# Substitutions in a minibinder against a DUF190 domain-containing protein

The starting design was a 63-residue minibinder whose β-sheet lay against a DUF190 domain-containing protein. All structures and binding changes here came from a model's predictions, not from measurement.

Target sequence: MAADEPDDGGDGTRRLSGAALRMTVLLGESARWHHKPVYTEIVHRARRAGLAGASVFHGVEGFGSSSVIHTARLLSLSEDLPVAVVVVDTEERVRGFLPELDELVGSGLVVLDACEVVRHTARTGGGAS

Starting binder: DDDDDYVLLETKTPVEIIGNDDIDEVTIYDFIYKDKDGNPVEAMMIEFKYKDGDEAYSLFRKD

Folding the sequences together gives this model.
Amino acid sequence: MAADEPDDGGDGTRRLSGAALRMTVLLGESARWHHKPVYTEIVHRARRAGLAGASVFHGVEGFGSSSVIHTARLLSLSEDLPVAVVVVDTEERVRGFLPELDELVGSGLVVLDACEVVRHTARTGGGAS
Amino acid sequence: DDDDDYVLLETKTPVEIIGNDDIDEVTIYDFIYKDKDGNPVEAMMIEFKYKDGDEAYSLFRKD
């Protein structure tokens, strides 16, 4: 459990509230980078960069008769189920993270949309206090 | 038990699309549904509209 971590975040903790940008990265579940799933590596890099967080959503088969539609036009090399990695942070931080995806995601899709964060405390990842 | 209620939380039109030149518009639907055990599950449905008029969508559930 992480209860001890939030209280003692000290100066390494920043607040995220108000206008934000949501990044949704769509890629194939079977995509690999150095023998690891690409979606896992995206999450790890987001954490190292101090982004507010990352969530993984997996494409679903069998959720209702019309729930899962695979499209070859989204997937690069196979008819994989898609995966969505979702990151929310300030526009500056999200856009600063985009170059990391150039190395990891060859044929994926990135969707950016505006959102508003009511309250969130994010941990900074780099040398900044 | 097929009590598959869901609650639509939000519909989003994106501000920017990167990485697939064939796509004209993307819409994201955020919702919550209950699984077989009654637990809430966060989900996204993403609708894709291509420049040639084709449409597709994919459903995602949070890990």
């Amino acid at each position: 459990m992480a209860a001890d971590e939030p209280d003692d975040g000290g100066d390494g903790t920043r607040r995220l509230s108000g206008a934000a940008l949501r990044m949704t990265v769509l890629l194939g579940e079977s995509a690999r980078w150095h023998h690891k799933p690409v979606y896992t590596e995206i999450v790890h890099r987001a954490r190292r960069a101090g982004l507010a967080g990352a969530s993984v959503f997996h494409g679903v088969e069998g959720f209702g008769s019309s729930s899962v539609i695979h499209t070859a036009r989204l997937l690069s090399l196979s008819e994989d189920l898609p995966v969505a990695v979702v990151v929310v942070d300030t526009e500056e931080r999200v856009r600063g993270f985009l170059p990391e995806l150039d190395e990891l995601v060859g044929s994926g899709l990135v969707v950016l949309d505006a959102c508003e964060v009511v309250r969130h405390t994010a941990r900074t990842g780099g040398g900044a206090s | 038990d097929d009590d598959d209620d869901y609650v639509l939380l939000e519909t989003k039109t994106p501000v920017e699309i990167i990485g697939n030149d064939d796509i004209d518009e993307v819409t994201i639907y955020d919702f919550i549904y209950k699984d077989k055990d009654g637990n809430p599950v966060e989900a996204m449905m993403i609708e894709f509209k291509y420049k040639d008029g084709d449409e597709a969508y994919s459903l995602f559930r949070k890990d």

The binder's second strand paired with the target backbone at Val110 and Leu112, and its fifth strand and tail paired with the target at Val56, His58, Val60 and Ile69. Between these edges, binder Met44, Ile46, Phe48 and Phe60 covered a hydrophobic surface including target Leu26, Phe57 and Val86. Acidic binder residues met target Arg22, Arg73 and Arg95. Each mutant was built on the current lead, the best design up to that point, and compared with it.

## 1. G19E, N20D, I28V

Following G19E, N20D and I28V, the binder's predicted affinity decreased relative to the starting design. Binder Asp20 lost the hydrogen bond that Asn20 had donated to the backbone of target Arg73, as expected of a carboxylate with no donor. Binder positions 19 and 28 only grazed the target before and after, while binder Ile17 and Met44 lost contact with target Leu109 and Val86, respectively. No single substitution could be blamed.

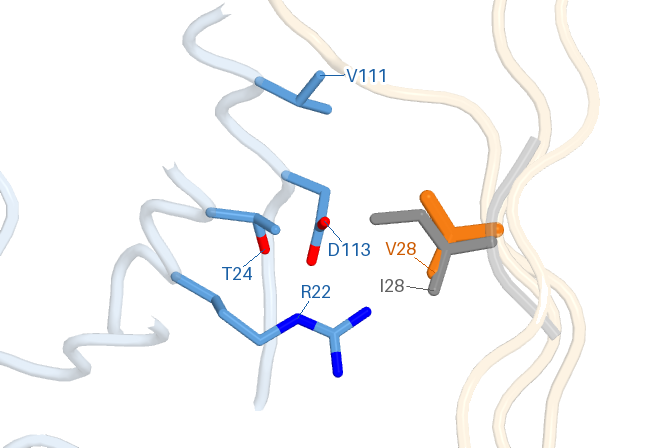
I28V near target Arg22, Thr24, Val111 and Asp113, with the old side chain gray, the new one orange and target residues blue. Dashes in these pictures mark polar contacts in a single prediction; only those that persist from model to model count as bonds in the text.

## 2. I18L

The binder was modified through I18L, and its predicted affinity held steady. Like isoleucine, binder Leu18 rested on target Leu98 and made a backbone hydrogen bond with target Val110, against which it now also packed. Either aliphatic shape appeared to suit this spot. The substitution was not kept.

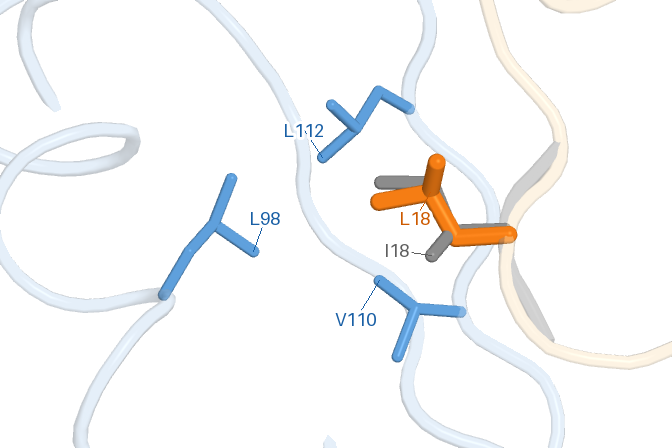
I18L beside target Leu98, Val110 and Leu112.

## 3. F60S

Modelled binding after F60S was on par with that of the current lead. Binder Phe60 had reached target Leu26, Phe57 to Gly59 and Pro82 to Ala84, whereas serine retained only Phe57 and His58. The contacts did not explain why losing so much packing cost so little. Phe60 stayed.

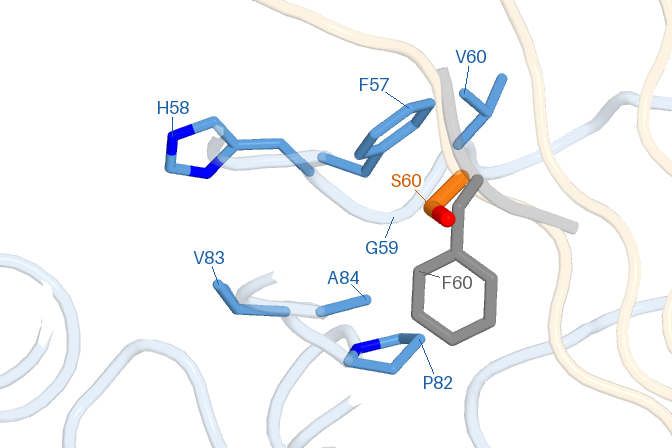
F60S among target Phe57 to Val60 and Pro82 to Ala84.

## 4. M44Y, Y50E, D52N

Incorporating M44Y, Y50E and D52N reduced predicted affinity. Binder Tyr44 kept methionine's contact with target Phe57 but not Val86. Binder Glu50 lay against target Leu74, where tyrosine had lain against Arg73. Neutral binder Asn52 lost its salt bridge to that arginine, as did the unchanged binder Asp54, and the binder's tail released target Val56. Dismantling the Arg73 contacts was a plausible cause, though untested alone.

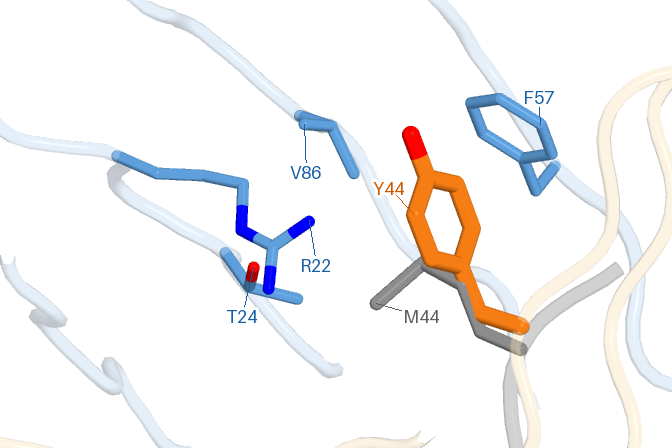
M44Y near target Arg22, Thr24, Phe57 and Val86.

## 5. E16K

Here E16K lowered predicted binding. Binder Glu16, on the second strand, had formed a salt bridge with target Arg95; lysine put a positive charge there instead. Pairing with target Leu112 survived, but binder Lys12 lost its hydrogen bond to the backbone of target Ala114. The loss of charge complementarity probably weakened this edge.

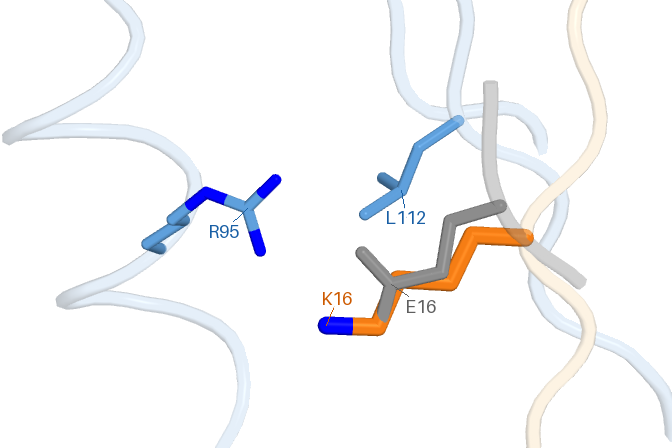
E16K beside target Arg95 and Leu112.

## 6. R61K

Predicted affinity following R61K was maintained, and the current lead was unchanged. Binder Lys61 preserved arginine's backbone hydrogen bond with target His58 and its packing on target Val60. Neither contact seemed to need the guanidinium group.

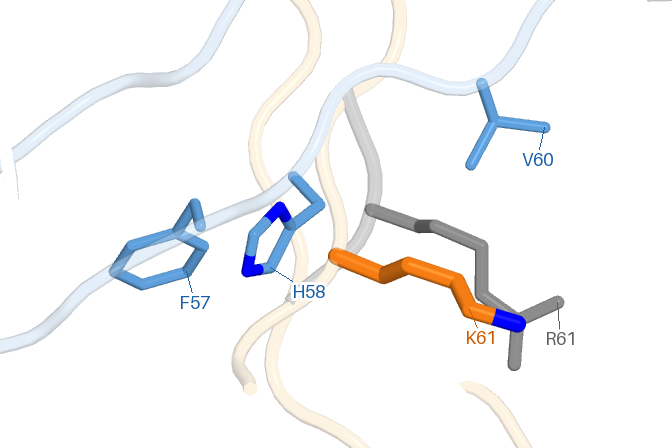
R61K near target Phe57, His58 and Val60.

## 7. E16L

With the binder modified through E16L, its predicted affinity fell. Binder Leu16 still paired with and packed against target Leu112, but could not form the salt bridge to target Arg95. The bond from binder Lys12 to target Ala114 disappeared again. Since a neutral residue also did worse, the missing attraction probably mattered, even without lysine's repulsion.

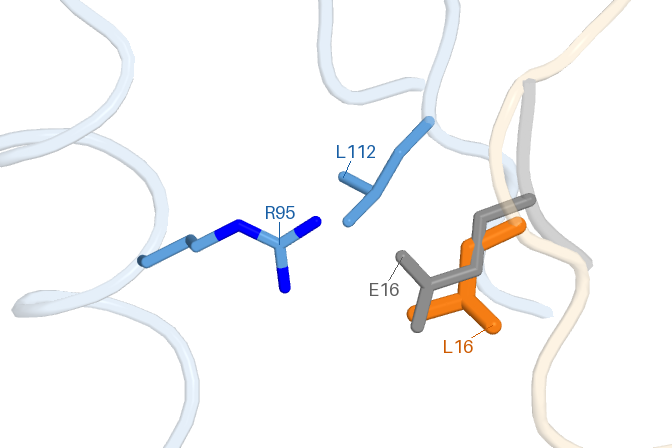
E16L beside target Arg95 and Leu112.

## 8. D30N

Computed binding after D30N matched that of the current lead. On the binder's third strand, Asn30 replaced the salt bridge to target Arg22 with a hydrogen bond. Binder Glu10 formed a new salt bridge to the same arginine, which may have compensated. Asp30 was retained.

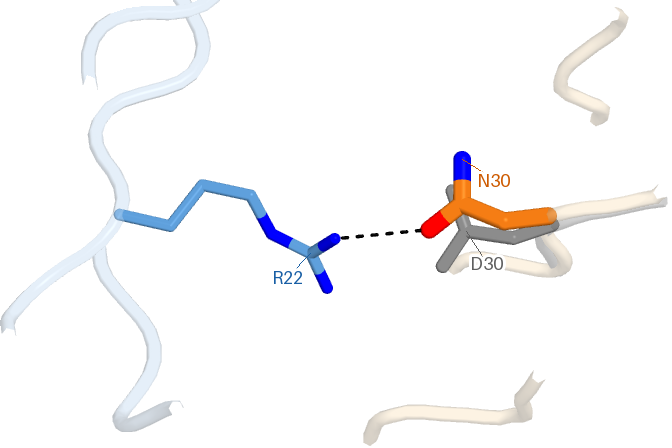
D30N beside target Arg22.

## 9. D22Q

Incorporating D22Q did not alter predicted affinity. This binder loop position only brushed target Arg73 as either aspartate or glutamine, so removing the charge broke no salt bridge. The substitution was set aside.

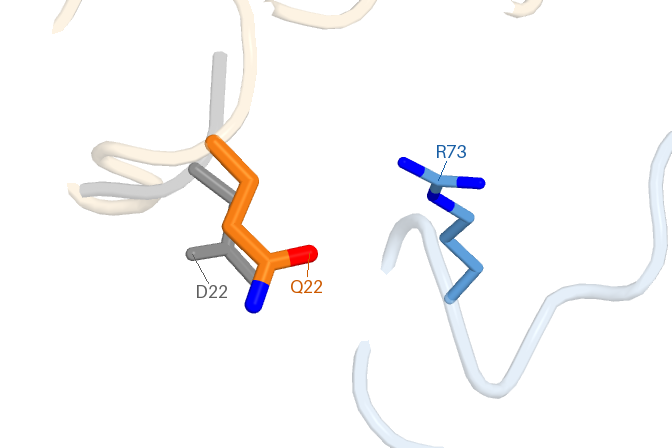
D22Q near target Arg73.

## 10. P14Y, E16R, F60L

Here P14Y, E16R and F60L together lowered modelled binding. Binder Tyr14 lost proline's packing on target Val111, and binder Leu60 kept phenylalanine's contacts except target Leu26. Binder Arg16 brought a like charge close to target Arg95, and binder positions 15 and 16 both lost their backbone pairing with target Leu112. The result fitted the earlier losses at position 16, although the other substitutions may have contributed.

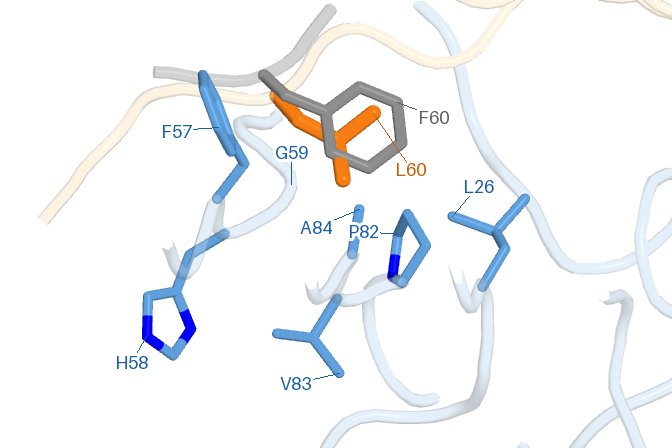
F60L among target Leu26, Phe57 to Gly59 and Pro82 to Ala84.

## 11. L59T

Following L59T, predicted affinity increased over that of the current lead. Binder Thr59 kept the backbone hydrogen bond with target Val60 and the packing on target Val60 and Phe63. It lost leucine's contact with target Ser67, and binder Val26 left target Val111. These contacts did not explain the gain, though β-branched threonine favors strands and may have steadied the paired edge. This mutant became the current lead.

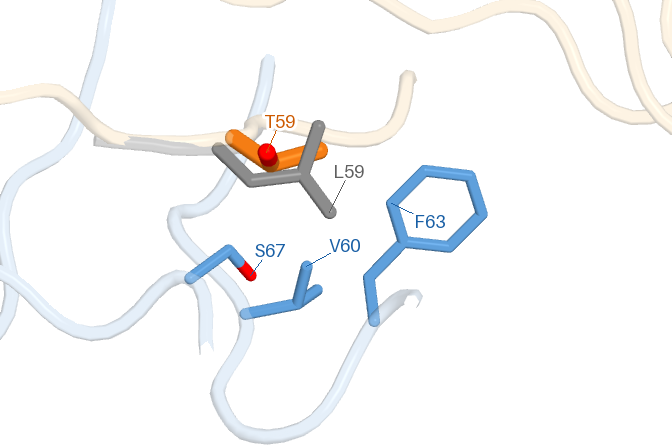
L59T beside target Val60, Phe63 and Ser67.

## 12. P14A, F60Y, K62R

The binder was modified through P14A, F60Y and K62R, and its predicted affinity rose. Binder Tyr60 kept all of phenylalanine's packing and, now carrying a hydroxyl, hydrogen-bonded to the backbone of target Leu81. Binder Arg62 stayed against target Phe57 and added a hydrogen bond to target Ser55. Binder Ala14 gave up proline's packing on target Val111, which binder Val26 contacted again.

Adding polar bonds while preserving that fifth-strand packing may have outweighed scattered losses elsewhere, but no substitution was isolated. All three joined L59T in the current lead.

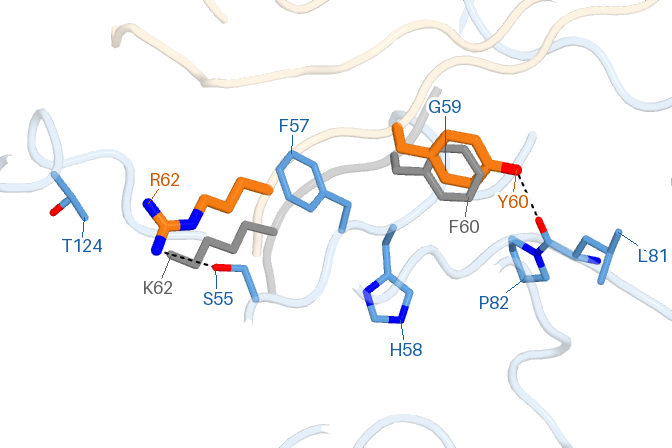
F60Y and K62R near target Ser55, Phe57, His58, Gly59, Leu81 and Pro82.

## 13. Y50V, S58D, Y60R

Predicted binding after Y50V, S58D and Y60R was worse than that of the current lead. Binder Val50 traded contact with target Arg73 for Leu74, while binder position 58 remained marginal to the interface. Binder Arg60 hydrogen-bonded to the target backbone from Leu81 to Val83 but no longer packed on target Leu26, Val83 or Ala84. Extra hydrogen bonds thus did not guarantee a gain, and the cause could not be assigned to one substitution.

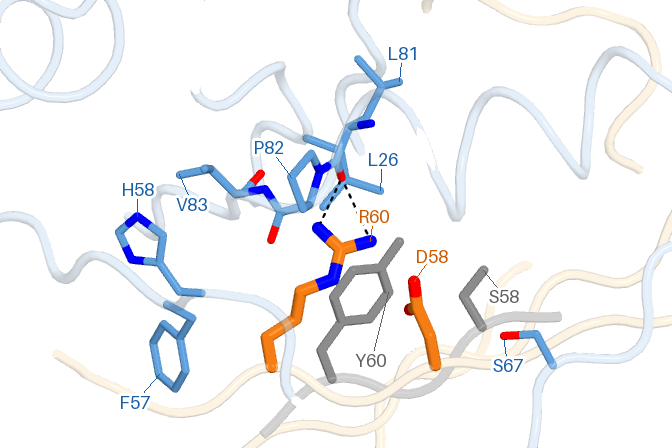
Y60R and S58D near target Leu26, Phe57, His58, Ser67 and Leu81 to Val83.

## 14. M44L

Incorporating M44L left predicted affinity about the same. On the binder's fourth strand, Leu44 retained target Phe57 but lost Val86, while binder Phe31 regained contact with target Phe63. Methionine's longer reach appeared dispensable, though the current lead kept it.

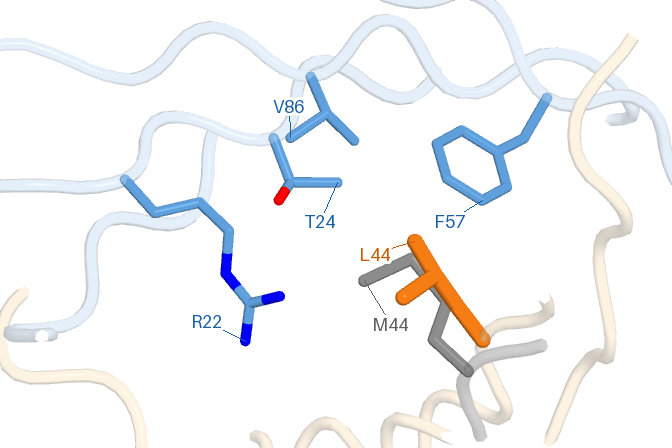
M44L near target Arg22, Thr24, Phe57 and Val86.

## 15. Y50F, T59N, D63S

Here Y50F, T59N and D63S kept computed binding steady and were not carried forward. Binder Phe50 held on to target Arg73 without a hydroxyl and also touched target Leu74. Binder Asn59 preserved backbone pairing with target Val60 while shifting its packing to target Phe63. Binder Ser63 still hydrogen-bonded to target Val56 and His58, although binder Arg62 lost target Ser55. The surviving strand pairing may explain the tolerance, or opposing effects may have cancelled.

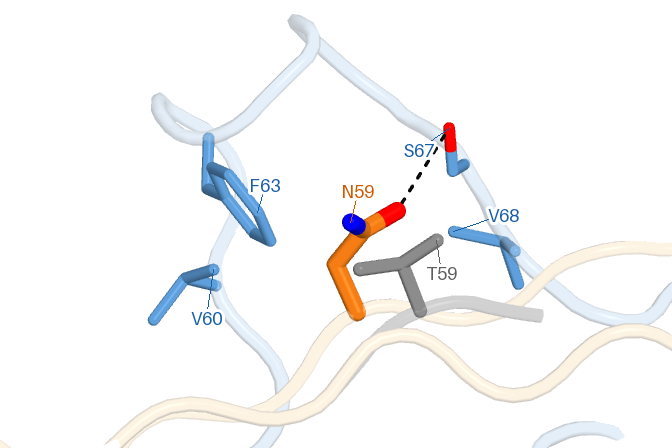
T59N near target Val60, Phe63, Ser67 and Val68.

## 16. V15A, Y33K, E42N

Predicted affinity following V15A, Y33K and E42N decreased against the current lead. Binder Ala15 kept its backbone bond to target Leu112 but lost valine's packing there. Binder Lys33 lost tyrosine's faint contact with target Val60, and binder Asn42 settled against target Phe57. Binder Tyr60 and Arg62 also lost their hydrogen bonds to target Leu81 and Ser55, respectively. Any of these losses could have contributed.

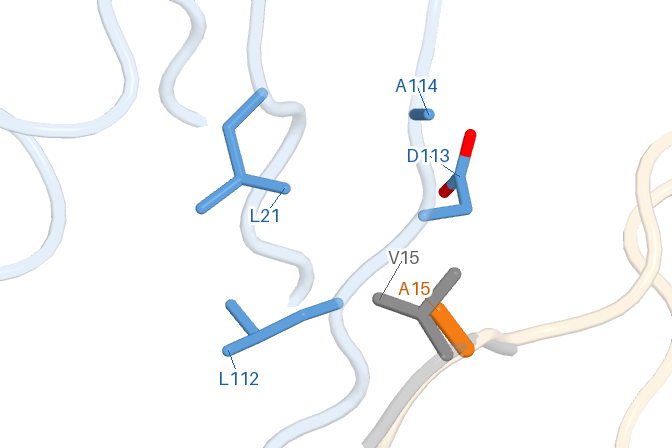
V15A near target Leu21, Leu112, Asp113 and Ala114.

## 17. Y60Q

With the binder modified through Y60Q, its predicted affinity held steady. Binder Gln60 packed only on target Phe57, His58 and Ala84 and lost the bond to target Leu81, but hydrogen-bonded to the target backbone at Gly59, Pro82 and Ala84. As with serine, the site appeared to tolerate a neutral polar residue in place of a ring. Tyr60 was retained.

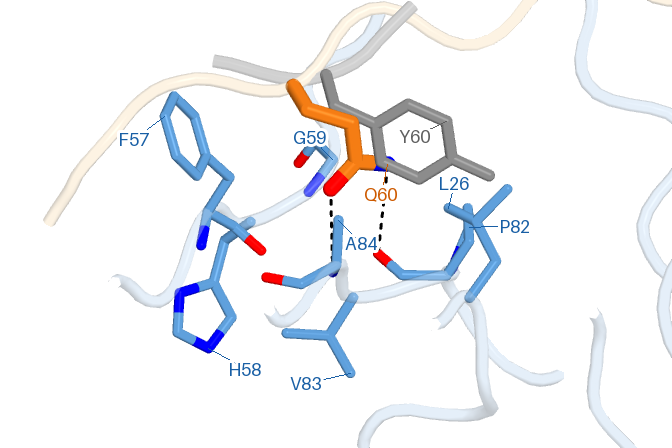
Y60Q among target Leu26, Phe57 to Gly59 and Pro82 to Ala84.

## What the predictions favored

The best design was mutant 12, carrying P14A, L59T, F60Y and K62R. Its predicted binding was far better than that of the starting design, and its interface was modelled with confidence.

Final binder: DDDDDYVLLETKTAVEIIGNDDIDEVTIYDFIYKDKDGNPVEAMMIEFKYKDGDEAYSTYRRD

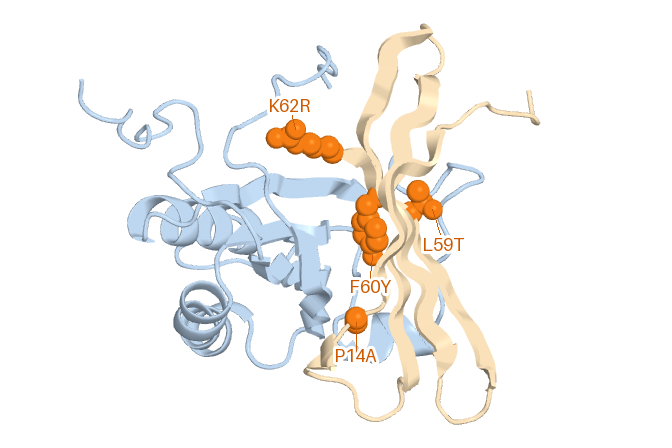
The final complex, with the target pale blue, the binder pale orange and side chains that differ from the start as orange spheres.

The predictions favored a binder paired with the target along both sheet edges: positions 15, 16 and 18 along target Val110 to Leu112, and positions 59, 61 and 63 along target Val56 to Val60. Between them, hydrophobic binder residues at 44, 46 and 48 covered target Leu26, Phe57, Val86 and Leu109. Leucine served equally well at 18 and 44.

The clearest side-chain preferences were binder Glu16 opposite target Arg95 and threonine over leucine at binder position 59. Binder Tyr60 and Arg62 combined packing with hydrogen bonds, but improved the prediction only as a set with Ala14, and position 60 also accepted glutamine. Target Arg22 needed no charge at binder position 30, perhaps because another acid could step in.

The predictions argued against a positive or hydrophobic residue at binder position 16. Less certainly, since the evidence came from combined substitutions, they discouraged trimming binder Val15 or removing the aromatic ring at 50 and the acid at 52 that, with binder Asp54, surrounded target Arg73.